A phenylalanine sits in a proline-rich loop of our target, a CheW-like domain protein from Spirochaetota. Together with nearby strands and the helix and tail that end the chain, that loop forms a largely hydrophobic site. Facing it is a 63-residue minibinder with an N-terminal loop and two helices.

Target: MSDEPVKYLLFTCGDTDYAIPSLLVREIVSGLPVYPVPFVPTWVRGLLNRHGEPFVVLDPEVLFGRDPLKGSTALLLSVPGDQVSLRITDVCEFLTVPESDLHRISAPDESAVFFLGAVTSSRGDVFVLNIHSILERLAVDVGSS

Starting binder: MPHYRLPPNLEAMSDDELDESGERYAIAVSILAGVSKRPEARQAWRDNLAQFEREAERRRRAR

Co-folded model of the target and the binder:
Amino acid sequence: MSDEPVKYLLFTCGDTDYAIPSLLVREIVSGLPVYPVPFVPTWVRGLLNRHGEPFVVLDPEVLFGRDPLKGSTALLLSVPGDQVSLRITDVCEFLTVPESDLHRISAPDESAVFFLGAVTSSRGDVFVLNIHSILERLAVDVGSS
Amino acid sequence: MPHYRLPPNLEAMSDDELDESGERYAIAVSILAGVSKRPEARQAWRDNLAQFEREAERRRRAR
């Protein structure tokens, strides 16, 4: 019975719409240089620095098996103990819907684990990122060599 | 299988590049230590940091 409202930030990566719970986003930044880091998978673009605070920059499209995102916009995340950011194309809008509006997706491909499900918006169904699963994959991939 | 950047050729780096790359890697793994407690990952991170330290020491001994 959790019908509490959840606020999502809608954004694009390439031609695909995504959503993330807005409470997981600290800040939206653009134009900051990203410095490459050795020994990481290609979906880890490097480090950016925001007012003396470093963030690991993730490219979710590369994680999902697509081409690296161009541009410089990033979502700085608000996750415990983590200075992690997501490279995106553009911010779209906020959407507030009941928690029960999140519905399951049935996808056989390997990227399905990175989504909590989908919500319906004026732009159609929009996949909601599972940040926990993405961070678990980050830890595995960076530990592999 | 994830796609990885090629391992760096530490011997080919300038002193400044070696220091900067090692520093960036140390910062990245410090962040990742807040994300994961996996022992295998932590060991891999330590091994990679040690590569930077070994090359820096090799250069000091050659001077």

Every structure and binding change here is a computer prediction, not a laboratory observation. All mutations are in the binder. Each mutant is built on and compared with the parent sequence, the best design so far, and its mutations carry forward only if it becomes the new parent.

## Mutant 1: midway along the first helix

We begin with p.Ile27Trp and p.Ala28Val. Ile27 rests on the target's Leu47 and Pro54, and Ala28 on its Val37. Predicted affinity decreases relative to the parent sequence.

Trp27 keeps the same partners and Val28 adds target Leu47 and Val142, but the binder's Arg5 loses backbone hydrogen bonds. Extra bulk under the helix may shift the whole binder.

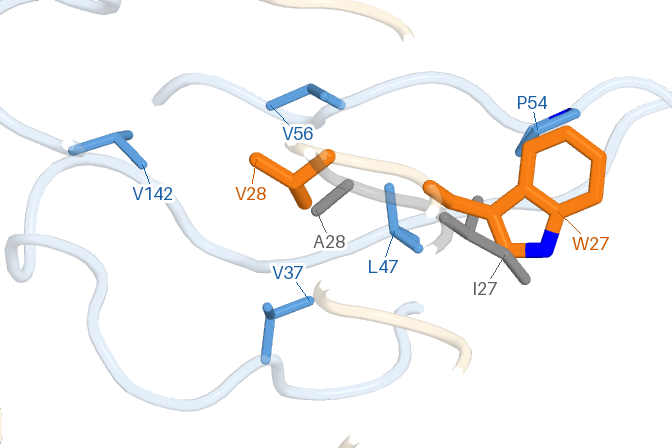
Mutations p.Ala28Val and p.Ile27Trp by target Val37, Leu47 and Pro54, with old side chains gray, new ones orange and target residues blue. Dashes in these pictures mark polar contacts in a single prediction; the text counts only contacts that most of the models share.

## Mutant 2: three hydrophobic positions

Next come p.Pro8Phe, p.Tyr25Leu and p.Leu32Ile. Pro8 and Tyr25 both lie against target Pro38 and Phe39, while Leu32 meets target Leu138 and Val142. Here's the deal: this mutant is predicted to bind much worse.

No reliable bound arrangement emerges, so the cause is unclear. All the replacements are hydrophobic, which suggests that shape matters too.

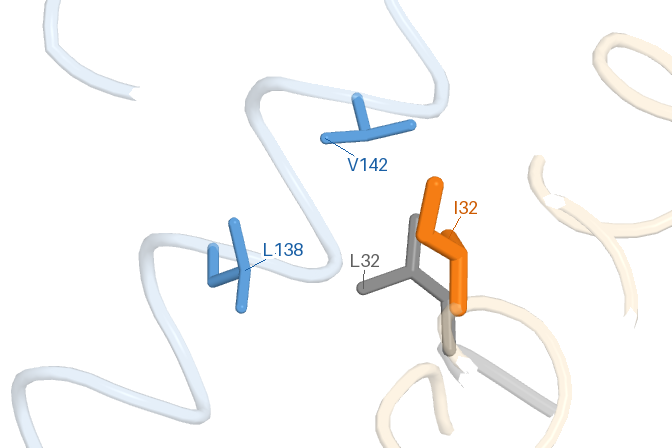
The p.Leu32Ile change near target Leu138 and Val142, with the mutant laid onto the parent's pose.

## Mutant 3: the first helix and the turn

This mutant combines p.Arg24Pro, p.Ala28Leu, p.Ser36Leu and p.Arg38Phe. Arg24 touches target Tyr35 and Leu47 and hydrogen-bonds to the target's Pro36 backbone. Ala28, Ser36 and Arg38 meet target Val37, Ala139 and Val140, respectively. The computed verdict is greatly reduced binding.

The binder finds no convincing placement. Proline, which cannot donate a backbone hydrogen bond, may disrupt the helix, and Leu28 may crowd the interface.

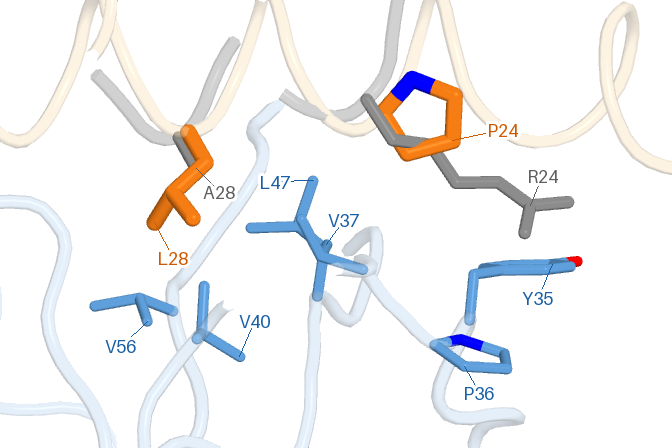
Mutations p.Ala28Leu and p.Arg24Pro beside target Tyr35, Pro36, Val37 and Leu47.

## Mutant 4: around the target's loop

Here we have p.Arg5Thr, p.Pro8Gln, p.Val29Leu and p.Asn48Lys. Arg5 hydrogen-bonds to the backbone of target Val40, Val44 and Arg45. Pro8 and Asn48 both touch target Phe39, and Val29 has no steady partner. In the model, this mutant associates far less readily than the parent.

Its position on the target is uncertain, leaving no contacts to interpret. Glutamine and lysine may be poor neighbors for the phenylalanine.

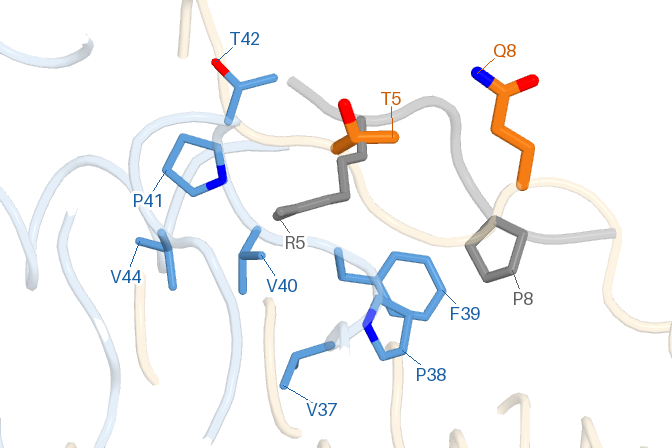
Mutations p.Arg5Thr and p.Pro8Gln along target Val37 to Val44, with the mutant overlaid on the parent's pose.

## Mutant 5: a tyrosine and an arginine

The mutations are p.Tyr4Trp and p.Arg24Gly. Tyr4 lies on target Val40 and Pro41 and hydrogen-bonds to the target's Asp141 backbone, while Arg24 covers target Tyr35 and Leu47. The predicted effect on binding is unfavorable.

Trp4 touches target Pro41 and Ser145 but lacks that hydrogen bond, and Gly24 hardly reaches the target. Either loss could be responsible.

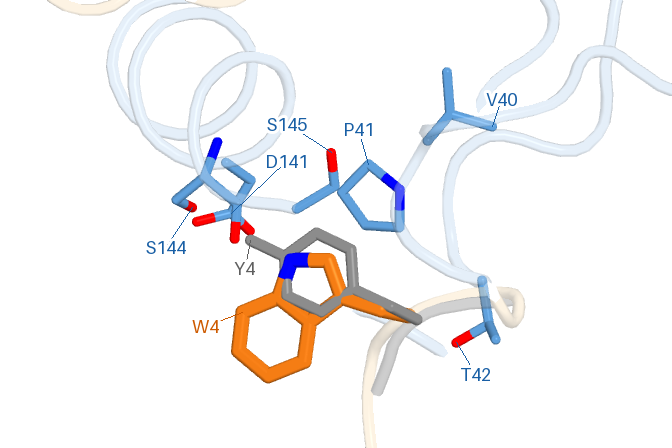
The p.Tyr4Trp change among target Val40, Pro41, Asp141 and Ser145.

## Mutant 6: charges in the N-terminal loop

Now p.Arg5Thr is paired with p.Leu6Glu. Arg5 makes its hydrogen bonds close to the target's Arg45, a like charge, and Leu6 has no lasting contact. Predicted affinity increases, and this becomes the parent sequence.

Thr5 only grazes target Val40 and Thr42, Glu6 stays clear, and the binder's Tyr4 picks up target Phe39. Relief of charge repulsion plausibly outweighs the lost hydrogen bonds.

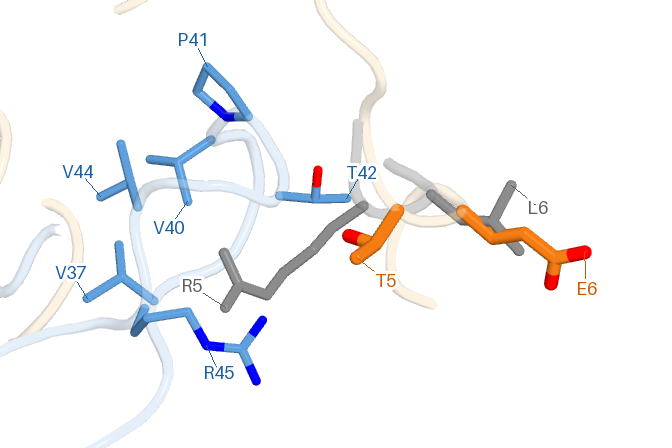
Mutations p.Arg5Thr and p.Leu6Glu near target Val40, Thr42 and Arg45.

## Mutant 7: one face of the first helix

This one carries p.Ser21Phe, p.Arg24His and p.Ile27Thr. Ser21 brushes target Pro38, Arg24 touches target Tyr35 and Leu47, and Ile27 touches target Leu47 and Pro54. The model has it binding worse than the parent.

Phe21 settles onto target Pro38, and His24 and Thr27 keep their predecessors' partners. The contacts don't explain the drop.

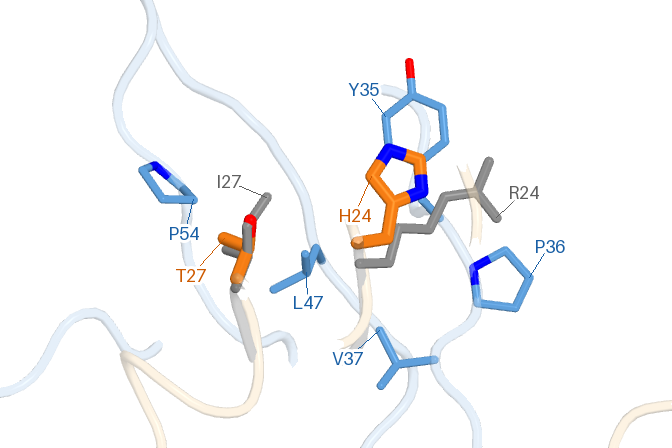
Mutations p.Arg24His and p.Ile27Thr against target Tyr35, Leu47 and Pro54.

## Mutant 8: the N-terminus and second helix

Next are p.Met1Phe, p.Trp45Tyr and p.Asn48Gln, whose original residues touch target Ser144, Val142 and Phe39, respectively. The predicted verdict is sharply reduced binding.

Tyr45 and Gln48 hold the same partners, but Phe1 has none. The binder's Pro2 also leaves target Ser144, and its Tyr4 leaves target Phe39. A loosened N-terminal loop may be part of the cost.

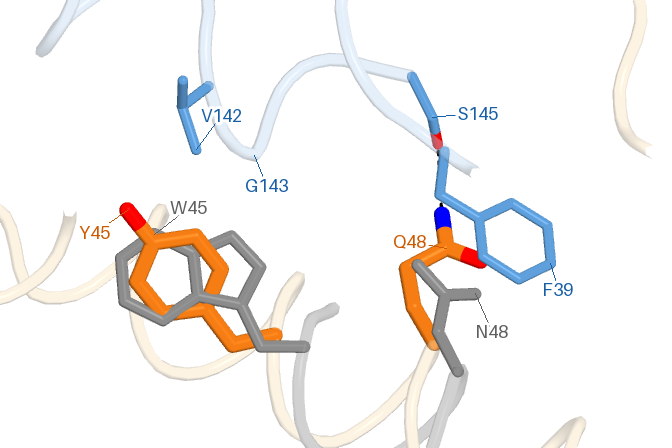
Mutations p.Asn48Gln and p.Trp45Tyr near target Phe39 and Val142.

## Mutant 9: spread across the interface

This mutant brings p.His3Lys, p.Arg24His and p.Val35Ile. His3 hydrogen-bonds through its backbone to target Thr42, Arg24 lies on target Tyr35 and Leu47, and Val35 on target Leu138 and Ala139. It is predicted to associate more readily, and becomes the parent.

Lys3 keeps the hydrogen bonds and adds packing on target Thr42, His24 retains target Tyr35, and Ile35 extends to target Asp82. Snugger packing at 3 or 35 may help, though neither is tested alone.

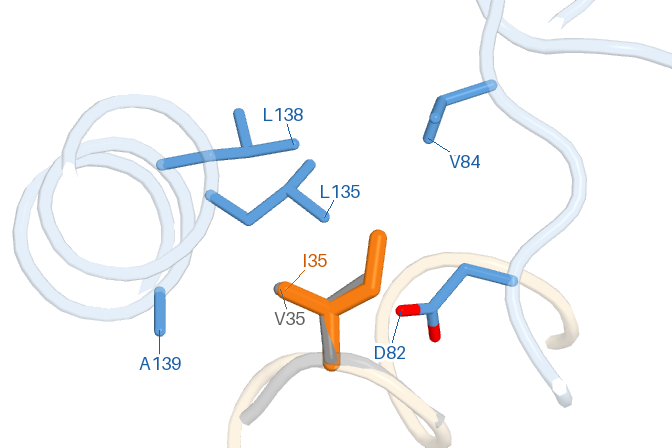
The p.Val35Ile change beside target Asp82, Leu138 and Ala139.

## Mutant 10: loop and both helices

Consider p.Tyr4Arg, p.Ile31Tyr and p.Ala44Thr. Tyr4 bridges the target's Phe39 loop and its tail. Ile31 sits on target Pro54, Phe55, Val56 and Gln83, and Ala44 skims target Ser145. The computed call is unfavorable.

Arg4 makes only glancing contact, and Tyr31 gives up target Phe55 and Val56. Tyr31 and Thr44 gain hydrogen bonds to the backbone of target Gln83 and Gly143, which apparently cannot repay the lost packing.

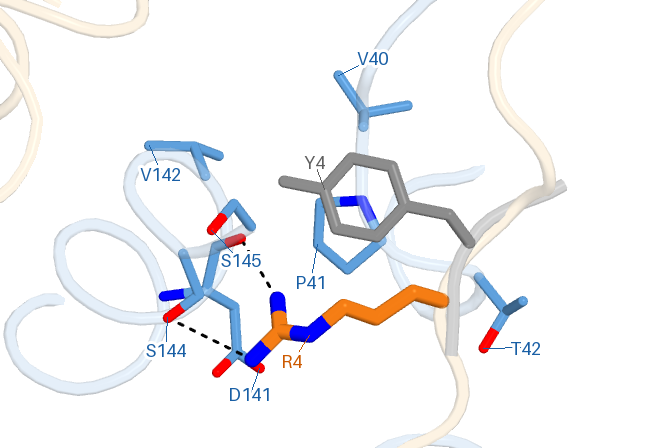
The p.Tyr4Arg change among target Val40, Pro41, Asp141 and Ser145.

## Mutant 11: positions 31, 48 and 52

Here the mutations are p.Ile31Thr, p.Asn48Ala and p.Phe52Tyr. Ile31 occupies the target patch around Phe55, Asn48 touches target Phe39, and Phe52 touches target Pro38 and Phe39. Predicted affinity roughly matches the parent's, and the parent stays.

Thr31 keeps isoleucine's partners and adds a backbone hydrogen bond to target Gln83, perhaps because it has a similar branched shape. Ala48 and Tyr52 both reach target Phe39, though Tyr52 loses target Pro38.

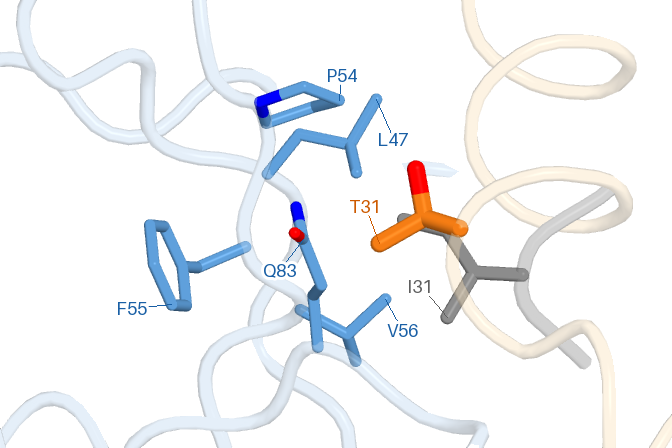
The p.Ile31Thr change over target Pro54, Phe55, Val56 and Gln83.

## Mutant 12: positions 2, 25 and 51

Now come p.Pro2Val, p.Tyr25Ile and p.Gln51Glu. Pro2 touches target Asp141 and Ser144, Tyr25 covers target Pro38 and Phe39, and Gln51 just reaches that phenylalanine. So here's the deal: modelled binding is far worse.

Val2 meets target Pro41 and Asp141, and Glu51 stays marginal. Ile25 retains only target Pro38, so a likely cost is the tyrosine's broad ring, which suits stacking on proline.

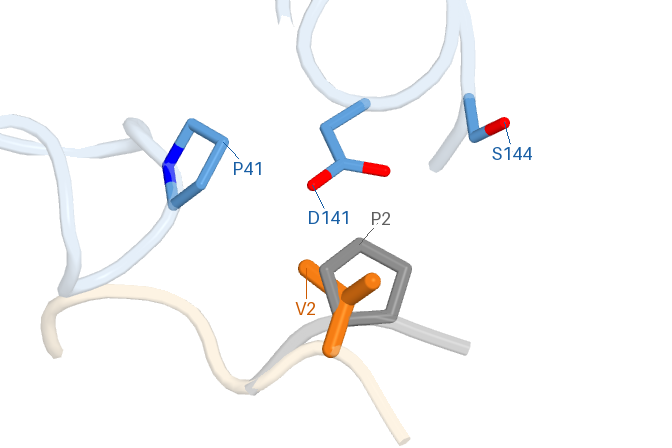
The p.Pro2Val change near target Pro41, Asp141 and Ser144.

## Mutant 13: positions 1, 33 and 45

This mutant has p.Met1Arg, p.Ala33Ser and p.Trp45Leu. Only Trp45 has a steady partner, target Val142. The predicted verdict is improved binding, making this the parent sequence.

Leu45 stays on target Val142, Arg1 grazes target Arg66, and Ser33 makes no regular contact. The binder's Leu32 regains target Leu138, and its Thr5 hydrogen-bonds to the target's Val40 backbone. The smaller leucine may let its neighbors settle closer, though no mutant isolates it.

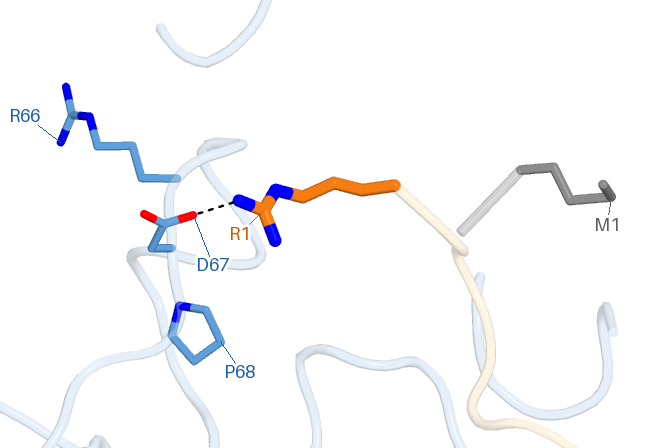
The p.Met1Arg change near target Arg66, Asp67 and Pro68, with the old binder laid onto the new pose.

## Mutant 14: positions 4, 31 and 36

Next we have p.Tyr4His, p.Ile31Trp and p.Ser36Met. Tyr4 now hydrogen-bonds to the backbone of target Asp141, Gly143 and Ser144. Ile31 covers the target's Phe55 patch, and Ser36 hydrogen-bonds to its Ala139 backbone. The mutant is expected to associate much less readily.

The model cannot place it with confidence. Two hydroxyl groups are gone and tryptophan may be too large for the patch, so several causes are possible.

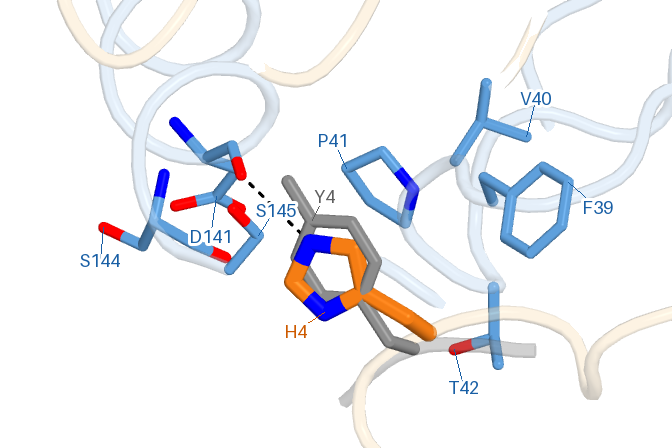
The p.Tyr4His change among target Phe39, Pro41, Asp141 and Ser144.

## Mutant 15: a proline and an alanine

The pair here is p.Pro7Asp and p.Ala28Gln. Pro7 lightly touches target Phe39, and Ala28 rests on target Val37. The predicted effect is strongly unfavorable.

Asp7 lies against target Phe39 and Gln28 reaches target Val37 and Leu47, while the binder's Ile31 slips off target Phe55. Both mutations put polar groups on greasy surface, and position 28 again seems short of room.

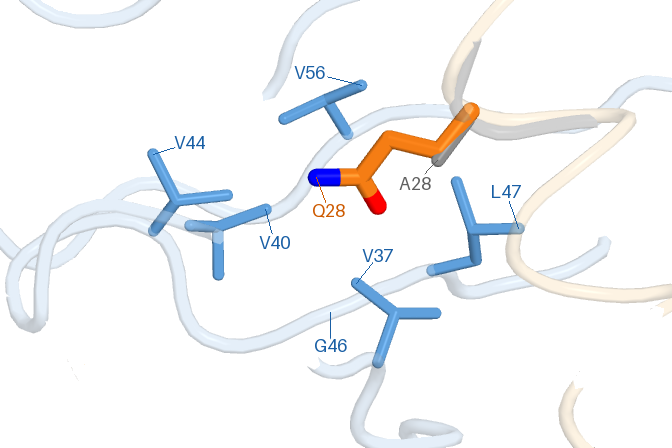
The p.Ala28Gln change beside target Val37, Leu47 and Val56.

## Mutant 16: from one end to the other

This mutant combines p.Pro2Val, p.Ser21Phe, p.Ile27Thr and p.Arg59Val. Pro2 and Ser21 skim target Thr42 and Pro38, respectively. Ile27 lies on target Leu47 and Pro54, and Arg59 has no steady partner. Computed affinity increases, so this becomes the parent.

Val2 packs against target Pro41 and Asp141, Phe21 covers target Pro36 and Pro38, Thr27 keeps isoleucine's partners, and Val59 stays off the interface. The binder's Thr5 gains backbone hydrogen bonds with target Val37 and Phe39. A better-seated loop may explain the gain, but Val2, Phe21 and Thr27 all appeared in losing mutants, so context seems to matter.

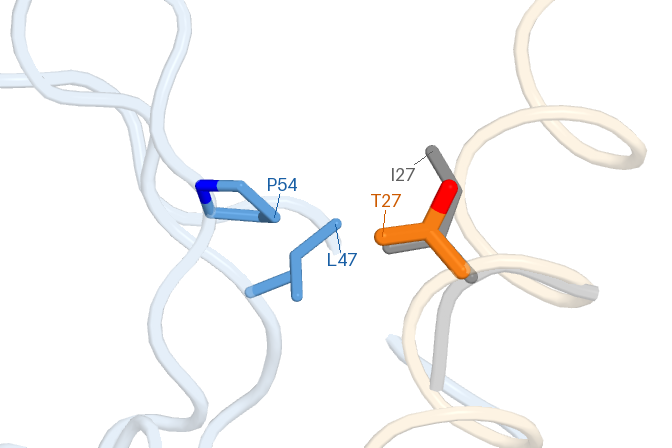
The p.Ile27Thr change against target Leu47 and Pro54.

## Mutant 17: facing the target's Val37

Here are p.Tyr25Ser and p.Ala28Met. Both original residues touch target Val37, and Tyr25 also covers target Pro38. This one is predicted to bind worse.

Ser25 scarcely reaches either partner. Met28 extends to target Val44, Gly46, Leu47 and Val56, but the binder's His24, Ile31 and Leu32 each lose a contact, as though the longer side chain props the helix away.

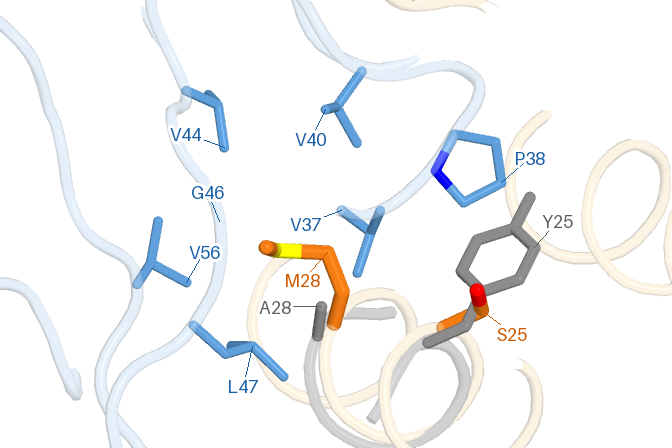
Mutations p.Ala28Met and p.Tyr25Ser near target Val37, Pro38, Leu47 and Val56.

## Mutant 18: positions 8, 25 and 48

The mutations are p.Pro8Phe, p.Tyr25Leu and p.Asn48Ala. Pro8 now has no steady contact, Tyr25 lies on target Val37 and Pro38, and Asn48 on target Phe39. The modelled verdict is greatly reduced binding.

Phe8 reaches target Pro36, which the binder's Phe21 loses. Leu25 keeps only target Pro38, and Ala48 stays on target Phe39. Since Ala48 appeared in a neutral mutant, positions 8 and 25 are the likelier culprits.

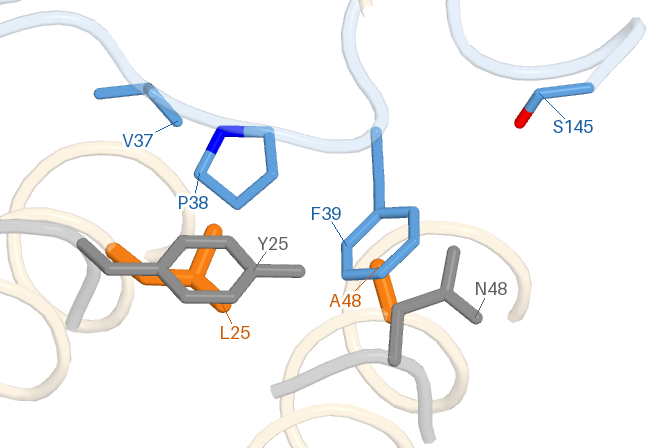
Mutations p.Tyr25Leu and p.Asn48Ala around target Val37, Pro38 and Phe39.

## What the target wants

The best design is mutant 16, which also inherits the mutations of mutants 6, 9 and 13. It is predicted to bind far better than the starting binder, with a confidently modelled interface.

Final binder: RVKYTEPPNLEAMSDDELDEFGEHYATAVSILSGISKRPEARQALRDNLAQFEREAERVRRAR

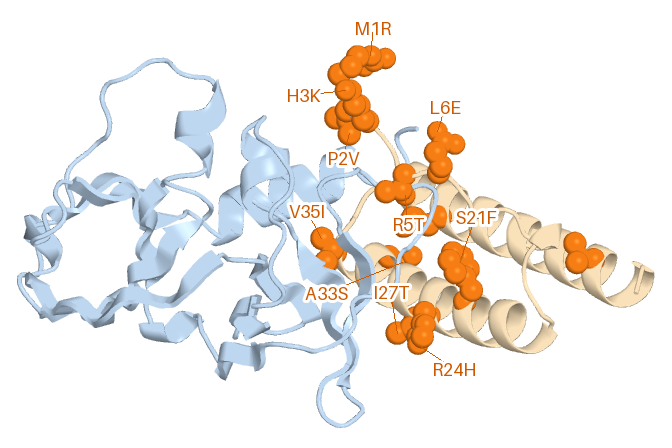
The whole final complex, with the target pale blue, the binder pale orange and side chains that differ from the start as orange spheres.

The predictions favor an N-terminal loop that follows the target's Phe39 loop, with backbone hydrogen bonds from binder positions 3 and 5. Tyrosine at 4 supplies a ring for target Pro41 and a hydrogen bond to the target's tail. Uncharged threonine at 5 avoids repelling target Arg45.

On the first helix, they favor aromatic rings at 21 and 25 over the target's prolines, a tiny alanine at 28, and a compact branched residue at 31. Leu32 and Ile35 cover the target's hydrophobic helix, while Ser36 and Arg38 hydrogen-bond to its backbone.

Because mutations always came in groups, the warnings are inferences. The predictions argue against replacing the binder's Tyr4, Pro8 or Tyr25, enlarging 28 or 36, putting a big ring at 31, and placing charged side chains against target Phe39.